A phenylalanine stands out on the helical surface this minibinder has to cover: a flat, greasy ring with positively charged residues close by in the chain. The target is a ferritin/DPS domain-containing protein from Agrilactobacillus, and the sequence shown may be only one of its domains. The binder is a chain of 63 residues.

Target sequence: MDKETIATLFEKEQTKSEQDHHTPTVGAMITHVLANLKFQSFKLEQYGWYASAHNELFQSIYAANQKSYFTVAEKMLDNGELVPTTVAEMQDYTFLEESGSHKYWPVDDMLKDTVLDFKKSQRFIKLAVQLAQKQANPVLEIAMVQLLSQNQHMIYKVEQVLGYAVPLEDED

Starting binder: MKLWDLLRAVAKYYDNGEDEKALELFDKVIKESKSGFTVDNAYYFKQAFKEGEIDQIREVVSN

That phenylalanine is the target's Phe124. In the starting model, binder residues Leu3, Trp4, Phe37 and Asn41 all lie against it. Phe37 also touches the target's His32 and Phe95, while its backbone hydrogen-bonds with the backbone of Asp92. Nearby, binder Asp40 hydrogen-bonds to the target's His21 and His22's neighbor His32, and binder Glu53 forms a salt bridge with target Lys134.

Every verdict on binding below comes from a computed interface score, and the structures are computed too; nothing here is measured.

## Asn41→Met

What happens when Asn41, on the binder's third helix, becomes methionine? The variant scores above the starting design, so the swap is kept and this becomes the incumbent. Asn41 touches only Phe124 on the target. Met41 reaches Met29 and His32 as well, and binder Phe37 gains contact with Tyr93. A likely reason is that a long, nonpolar side chain suits this greasy patch better than a short, polar one.

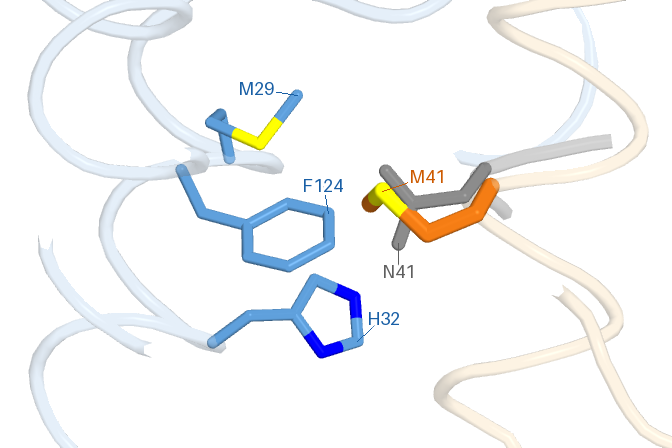
Asn41→Met, with the old side chain in gray, the new one in orange, and target residues Met29, His32 and Phe124 in blue. Here and below, any dashes link polar atoms that lie close in one sampled model; the description keeps to bonds found in a majority of the models.

## Lys2→Arg with Arg8→Gly

Can the binder's first stretch take two swaps at once, Lys2→Arg in the leading loop and Arg8→Gly on helix 1? The pair scores level with the incumbent, which stays as it was. Lys2 gives up a salt bridge with the target's Glu97, and Arg2 merely grazes Glu171 and Asp172. Arg8 had contacted Asp170 and paired with Asp172; Gly8, with no side chain, holds nothing steadily. The charged contacts lost here are perhaps worth little in the prediction, though a joint test cannot rule out two effects that cancel.

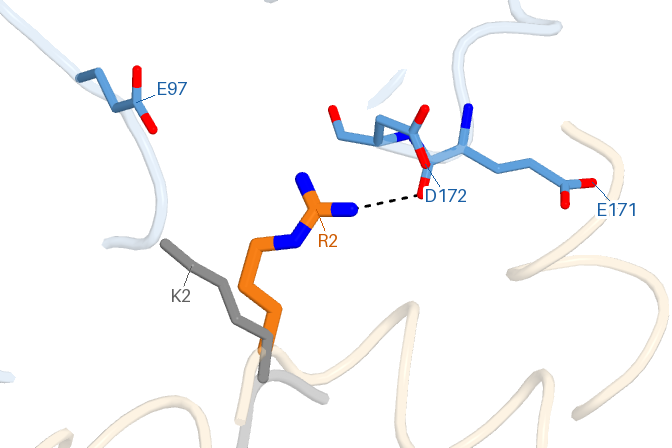
Lys2→Arg beside target residues Glu97, Glu171 and Asp172.

## Met41→Val

Is any nonpolar side chain good enough at position 41? Met41→Val scores below the incumbent, and methionine stays. Val41 still touches Phe124 but no longer reaches Met29 or His32. Around it, Phe37 loses Tyr93, Leu3 loses Phe124, and Lys2 loses its salt bridge with Glu97, while Trp4 picks up Asp170. Valine is nonpolar too, so the likely shortfall is its smaller size.

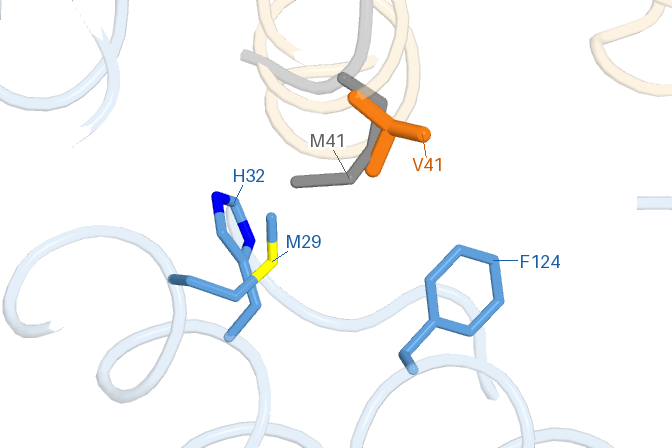
Met41→Val beside target residues Met29, His32 and Phe124.

## Asn63→His

Does the last residue of the chain matter? With Asn63→His, predicted affinity neither rises nor falls appreciably, and the incumbent remains. Asn63 uses its backbone to hydrogen-bond to the target's Arg123. His63 instead uses its side chain to hydrogen-bond to the backbone of Leu168, and rests against that residue. The model also loses the Glu53–Lys134 salt bridge. One plausible reading is that the new contacts roughly offset the lost ones.

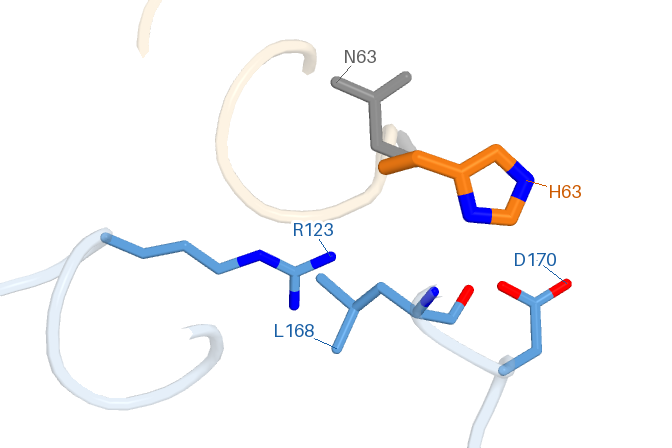
Asn63→His beside target residues Arg123, Leu168 and Asp170.

## Glu20→Lys

What if a charge is reversed on helix 2, away from the interface, by Glu20→Lys? The score is about even with the incumbent's, so the swap is not carried forward. Neither Glu20 nor Lys20 has a steady contact with the target. The only change is elsewhere, where the side chain of Lys2 hydrogen-bonds to the backbone of Asp172. With no partner at position 20 before or after, a flat result is unsurprising.

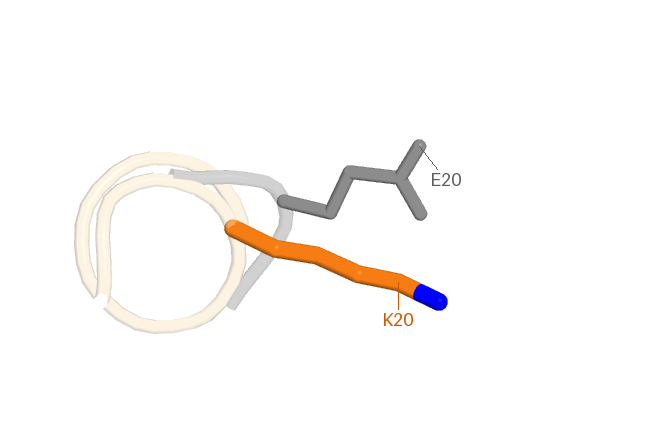
Glu20→Lys, with no target residue close enough to be drawn.

## Asp40→Gly

How much does the binder depend on Asp40, the helix 3 residue that faces two target histidines? Asp40→Gly matches the incumbent in predicted affinity, and the incumbent keeps its aspartate. Asp40 hydrogen-bonds to His21 and His32 and lies against both; Gly40 has no side chain and only brushes them. The Glu53–Lys134 salt bridge is also missing from this model, while Gln56 gains contact with Leu127. The contacts do not explain why so visible a loss goes unpunished.

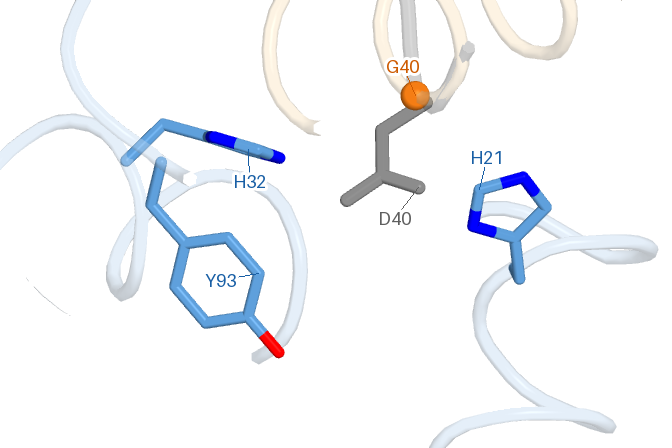
Asp40→Gly beside target residues His21, His32 and Tyr93.

## Trp4→Gly with Phe37→Ile

What becomes of the interface when two aromatic residues go together, Trp4→Gly in the leading loop and Phe37→Ile on helix 3? Predicted affinity falls steeply, and the incumbent stands. Trp4 had covered the target's Phe95 and Phe124. Phe37 had touched His32, Tyr93, Phe95 and Phe124, with its backbone bonded to that of Asp92. In the variant, neither residue can be placed with confidence. Losing two large aromatic surfaces probably costs the binder its grip, but this test cannot say which swap does more harm.

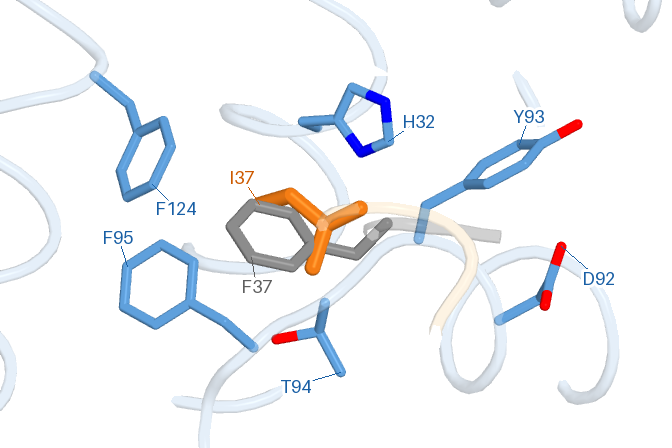
Phe37→Ile beside target residues His32, Asp92, Tyr93, Thr94, Phe95 and Phe124.

## Gln47→Thr

Can a residue without a target contact still move the score? Gln47→Thr, further along helix 3, scores above the incumbent and replaces it. Yet neither Gln47 nor Thr47 makes a steady contact in this comparison, and the model even loses the salt bridge between Glu53 and Lys134. The contacts offer no explanation for the gain.

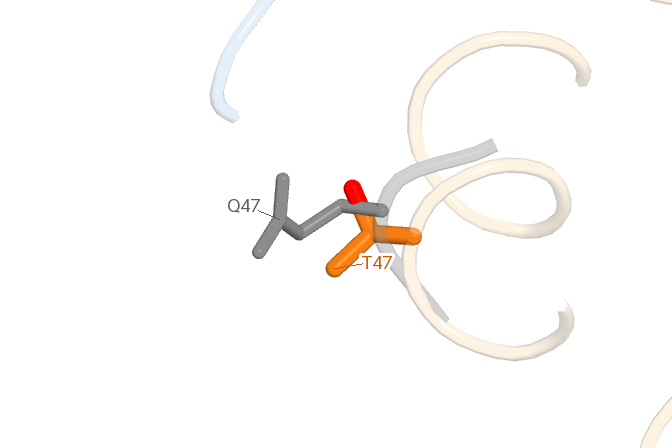
Gln47→Thr, with no target residue close enough to be drawn.

## Arg8→Asn with Asn63→His

Do the two ends of the binder respond differently now that Thr47 is in place? Arg8→Asn and Asn63→His together leave the score about where it was, and neither is adopted. Arg8 loses its contact with Asp170, and Asn8 finds no steady replacement. Asn63 had only skimmed Leu168; His63 rests against it and hydrogen-bonds to Arg123. Lys2 also forms a salt bridge with Asp172. Gains and losses may balance, though the pair does not separate them.

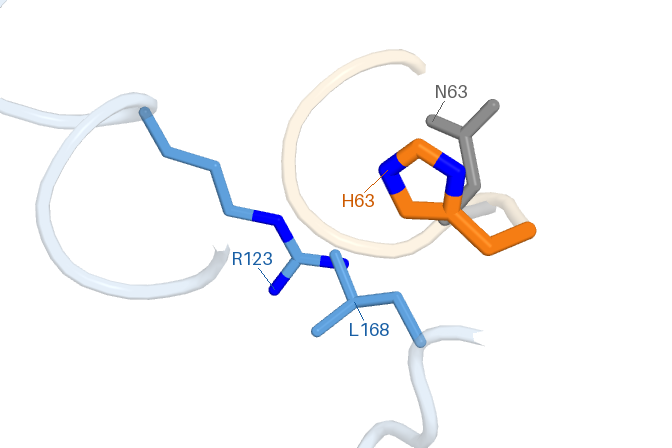
Asn63→His beside target residues Arg123 and Leu168.

## Lys2→Gln with Val60→Ile

What do a neutral residue at position 2 and a larger one at position 60 do together? Lys2→Gln and Val60→Ile score on a par with the incumbent, which is retained. Lys2 had a salt bridge with Glu97, which uncharged Gln2 can only graze. On helix 4, Val60 hydrogen-bonds to Arg123 through its backbone; Ile60 keeps that bond and adds contact with Arg123 and Phe124. Elsewhere, Asn63 gains Glu169 and Trp4 loses Glu171. The extra nonpolar bulk at 60 may help while the lost charge hurts, but the pair cannot show it.

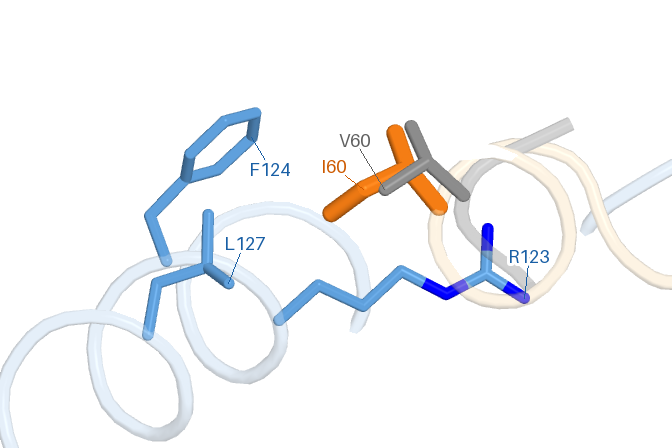
Val60→Ile beside target residues Arg123, Phe124 and Leu127.

## Val60→Ile with Ser62→Ala

And if Val60→Ile comes with Ser62→Ala, two positions further along helix 4? This variant scores above the incumbent, and both swaps are carried forward. Ile60 keeps the backbone hydrogen bond to Arg123 and adds contact with Phe124. Ser62 had barely met Arg123, whereas Ala62 hydrogen-bonds to it through its backbone. The added nonpolar contact is a reasonable explanation, but the credit belongs to the pair.

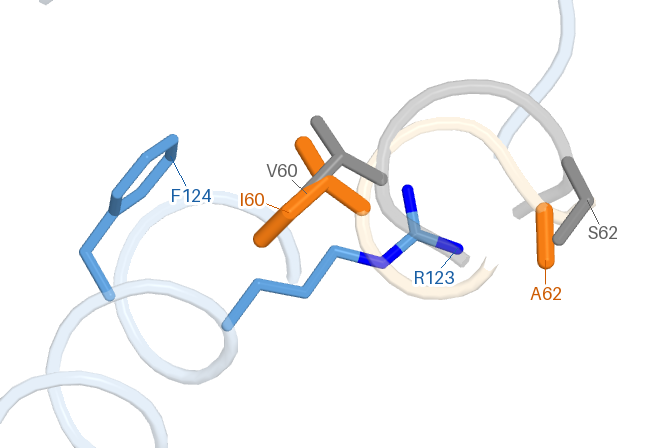
Val60→Ile and Ser62→Ala beside target residues Arg123 and Phe124.

## Phe45→Leu

Does the phenylalanine at position 45, on helix 3, need to be aromatic? Phe45→Leu raises the predicted affinity, and Leu45 joins the incumbent. Phe45 had touched the target's Leu127; Leu45 has no steady contact. But the whole pose shifts. Leu3 moves from Phe124 to Phe95, and Trp4 leaves Phe95 for Arg123 and Leu127, while Lys2 loses Glu97. The smaller side chain may let the binder settle differently, though the contacts alone do not prove it.

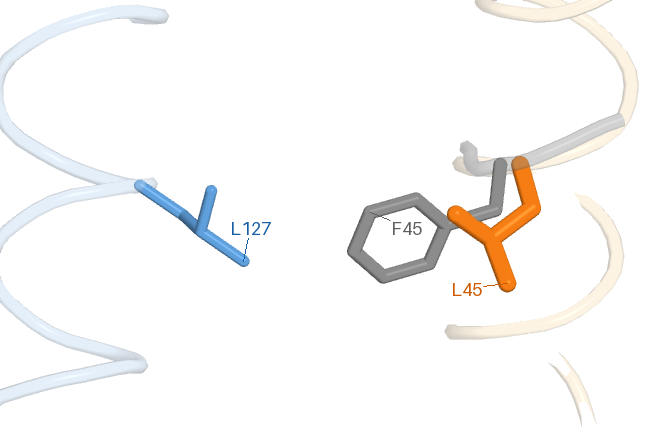
Phe45→Leu beside target residue Leu127.

## Ile60→Leu

In this new pose, can Ile60 be exchanged for its isomer? Ile60→Leu scores far below the incumbent, so isoleucine stays. Ile60 now lies against Lys126, Leu127 and Gln130; Leu60 keeps only Leu127. Leu3 also loses Phe95, Trp4 loses Leu127, and Tyr44 loses Met29. Leucine is just as nonpolar and the same size, so the difference probably lies in side-chain shape.

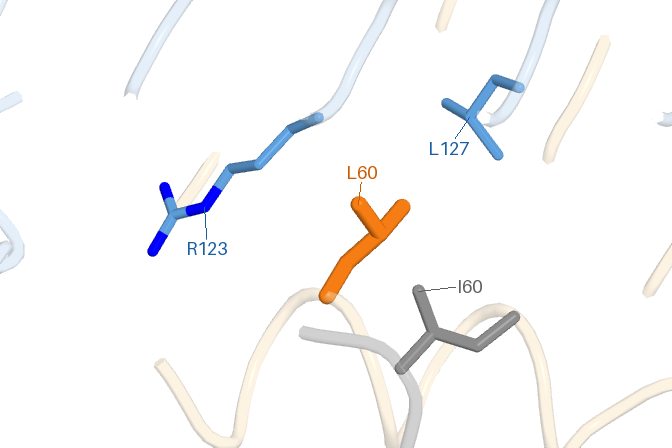
Ile60→Leu beside target residues Arg123 and Leu127, with the old binder laid onto the new pose.

## Ile60→Met

Would a longer, more flexible side chain do at the same position? Ile60→Met also brings a large drop in predicted affinity, and the incumbent holds. Met60 touches Phe124 and Leu127 but not Lys126 or Gln130. Leu3 again loses Phe95 and Trp4 loses Leu127, though Trp4 gains Glu171. The hydrogen bond from Thr47's side chain to the backbone of Thr23 disappears too. As with leucine, being nonpolar is evidently not enough, and shape is the likelier issue.

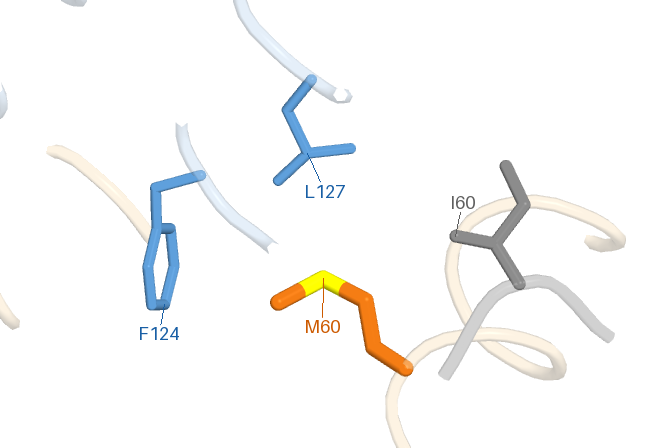
Ile60→Met beside target residues Phe124 and Leu127, with the old binder laid onto the new pose.

## Glu53→Arg

What if the charge facing the target's Lys134 is reversed? Glu53→Arg, on helix 4, scores far below the incumbent and is dropped. Glu53 lies against Lys134 and forms a salt bridge with it; Arg53 puts a second positive charge nearby. Met41 gains Met29, but Leu3 loses Phe95, Trp4 loses Leu127, and Thr47 loses its bond to Thr23. Repulsion between like charges is the probable cause.

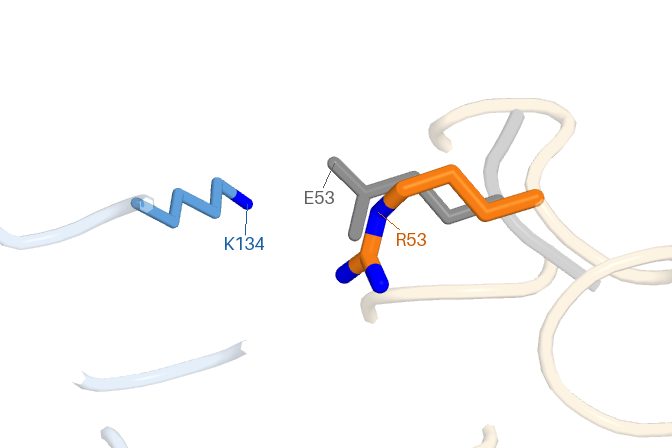
Glu53→Arg beside target residue Lys134.

## Phe37→Arg

Can position 37 hold a charged residue when Trp4 is left alone? Phe37→Arg sends predicted affinity down sharply, and the incumbent keeps its phenylalanine. Phe37 touches His32, Tyr93, Phe95 and Phe124, and its backbone pairs with Asp92; Arg37 has no reliable placement in the model. A positive charge is probably a poor replacement for an aromatic ring among these mostly aromatic neighbors.

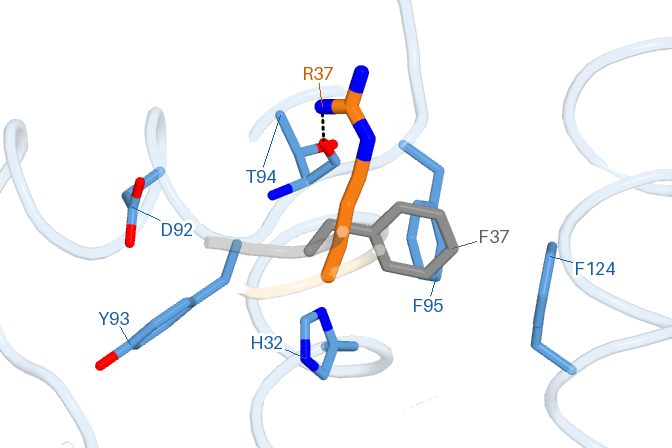
Phe37→Arg beside target residues His32, Asp92, Tyr93, Thr94, Phe95 and Phe124.

## What this target wants from a binder

The best design is therefore the incumbent that emerged from Phe45→Leu. It also carries Asn41→Met, Gln47→Thr, Val60→Ile and Ser62→Ala, and it scores far above the start.

Final binder: MKLWDLLRAVAKYYDNGEDEKALELFDKVIKESKSGFTVDMAYYLKTAFKEGEIDQIREIVAN

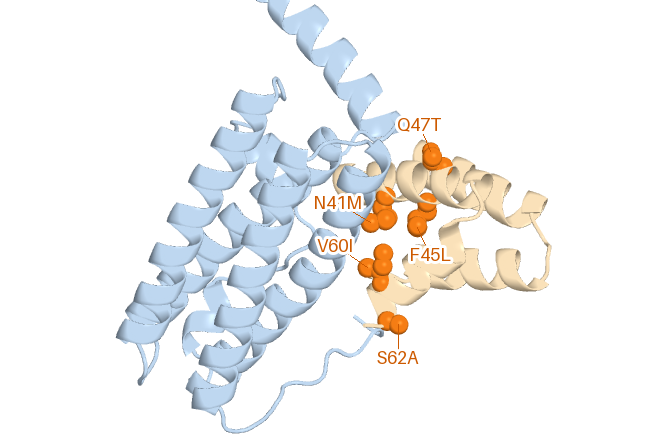
The whole final complex, with the target in pale blue, the binder in pale orange, and the side chains that differ from the start as orange spheres.

The predictions favor an aromatic anchor at binder position 37, set among the target's His32, Tyr93, Phe95 and Phe124. Arginine fails there on its own; isoleucine fails too, but only in company with the loss of Trp4, so that case is less clear. Position 41 favors a long, nonpolar side chain: methionine outscores both asparagine and valine.

Position 60 favors isoleucine over leucine or methionine in the final pose, which suggests that shape counts as well as greasiness. Its gain over valine came only alongside Ser62→Ala. Position 45 does better with leucine than with phenylalanine, and position 47 with threonine than with glutamine, for reasons the contacts leave open.

Near the target's Lys134, position 53 favors an acidic side chain, and a positive one is best avoided. Positions 2, 8, 20, 40 and 63 look more forgiving: the swaps tried there leave the score about level, although several were tested only in pairs. The predictions thus favor protecting the aromatic anchor and the well-shaped nonpolar contacts first, matching charge at Lys134, and spending less effort on polar contacts at the two ends of the chain.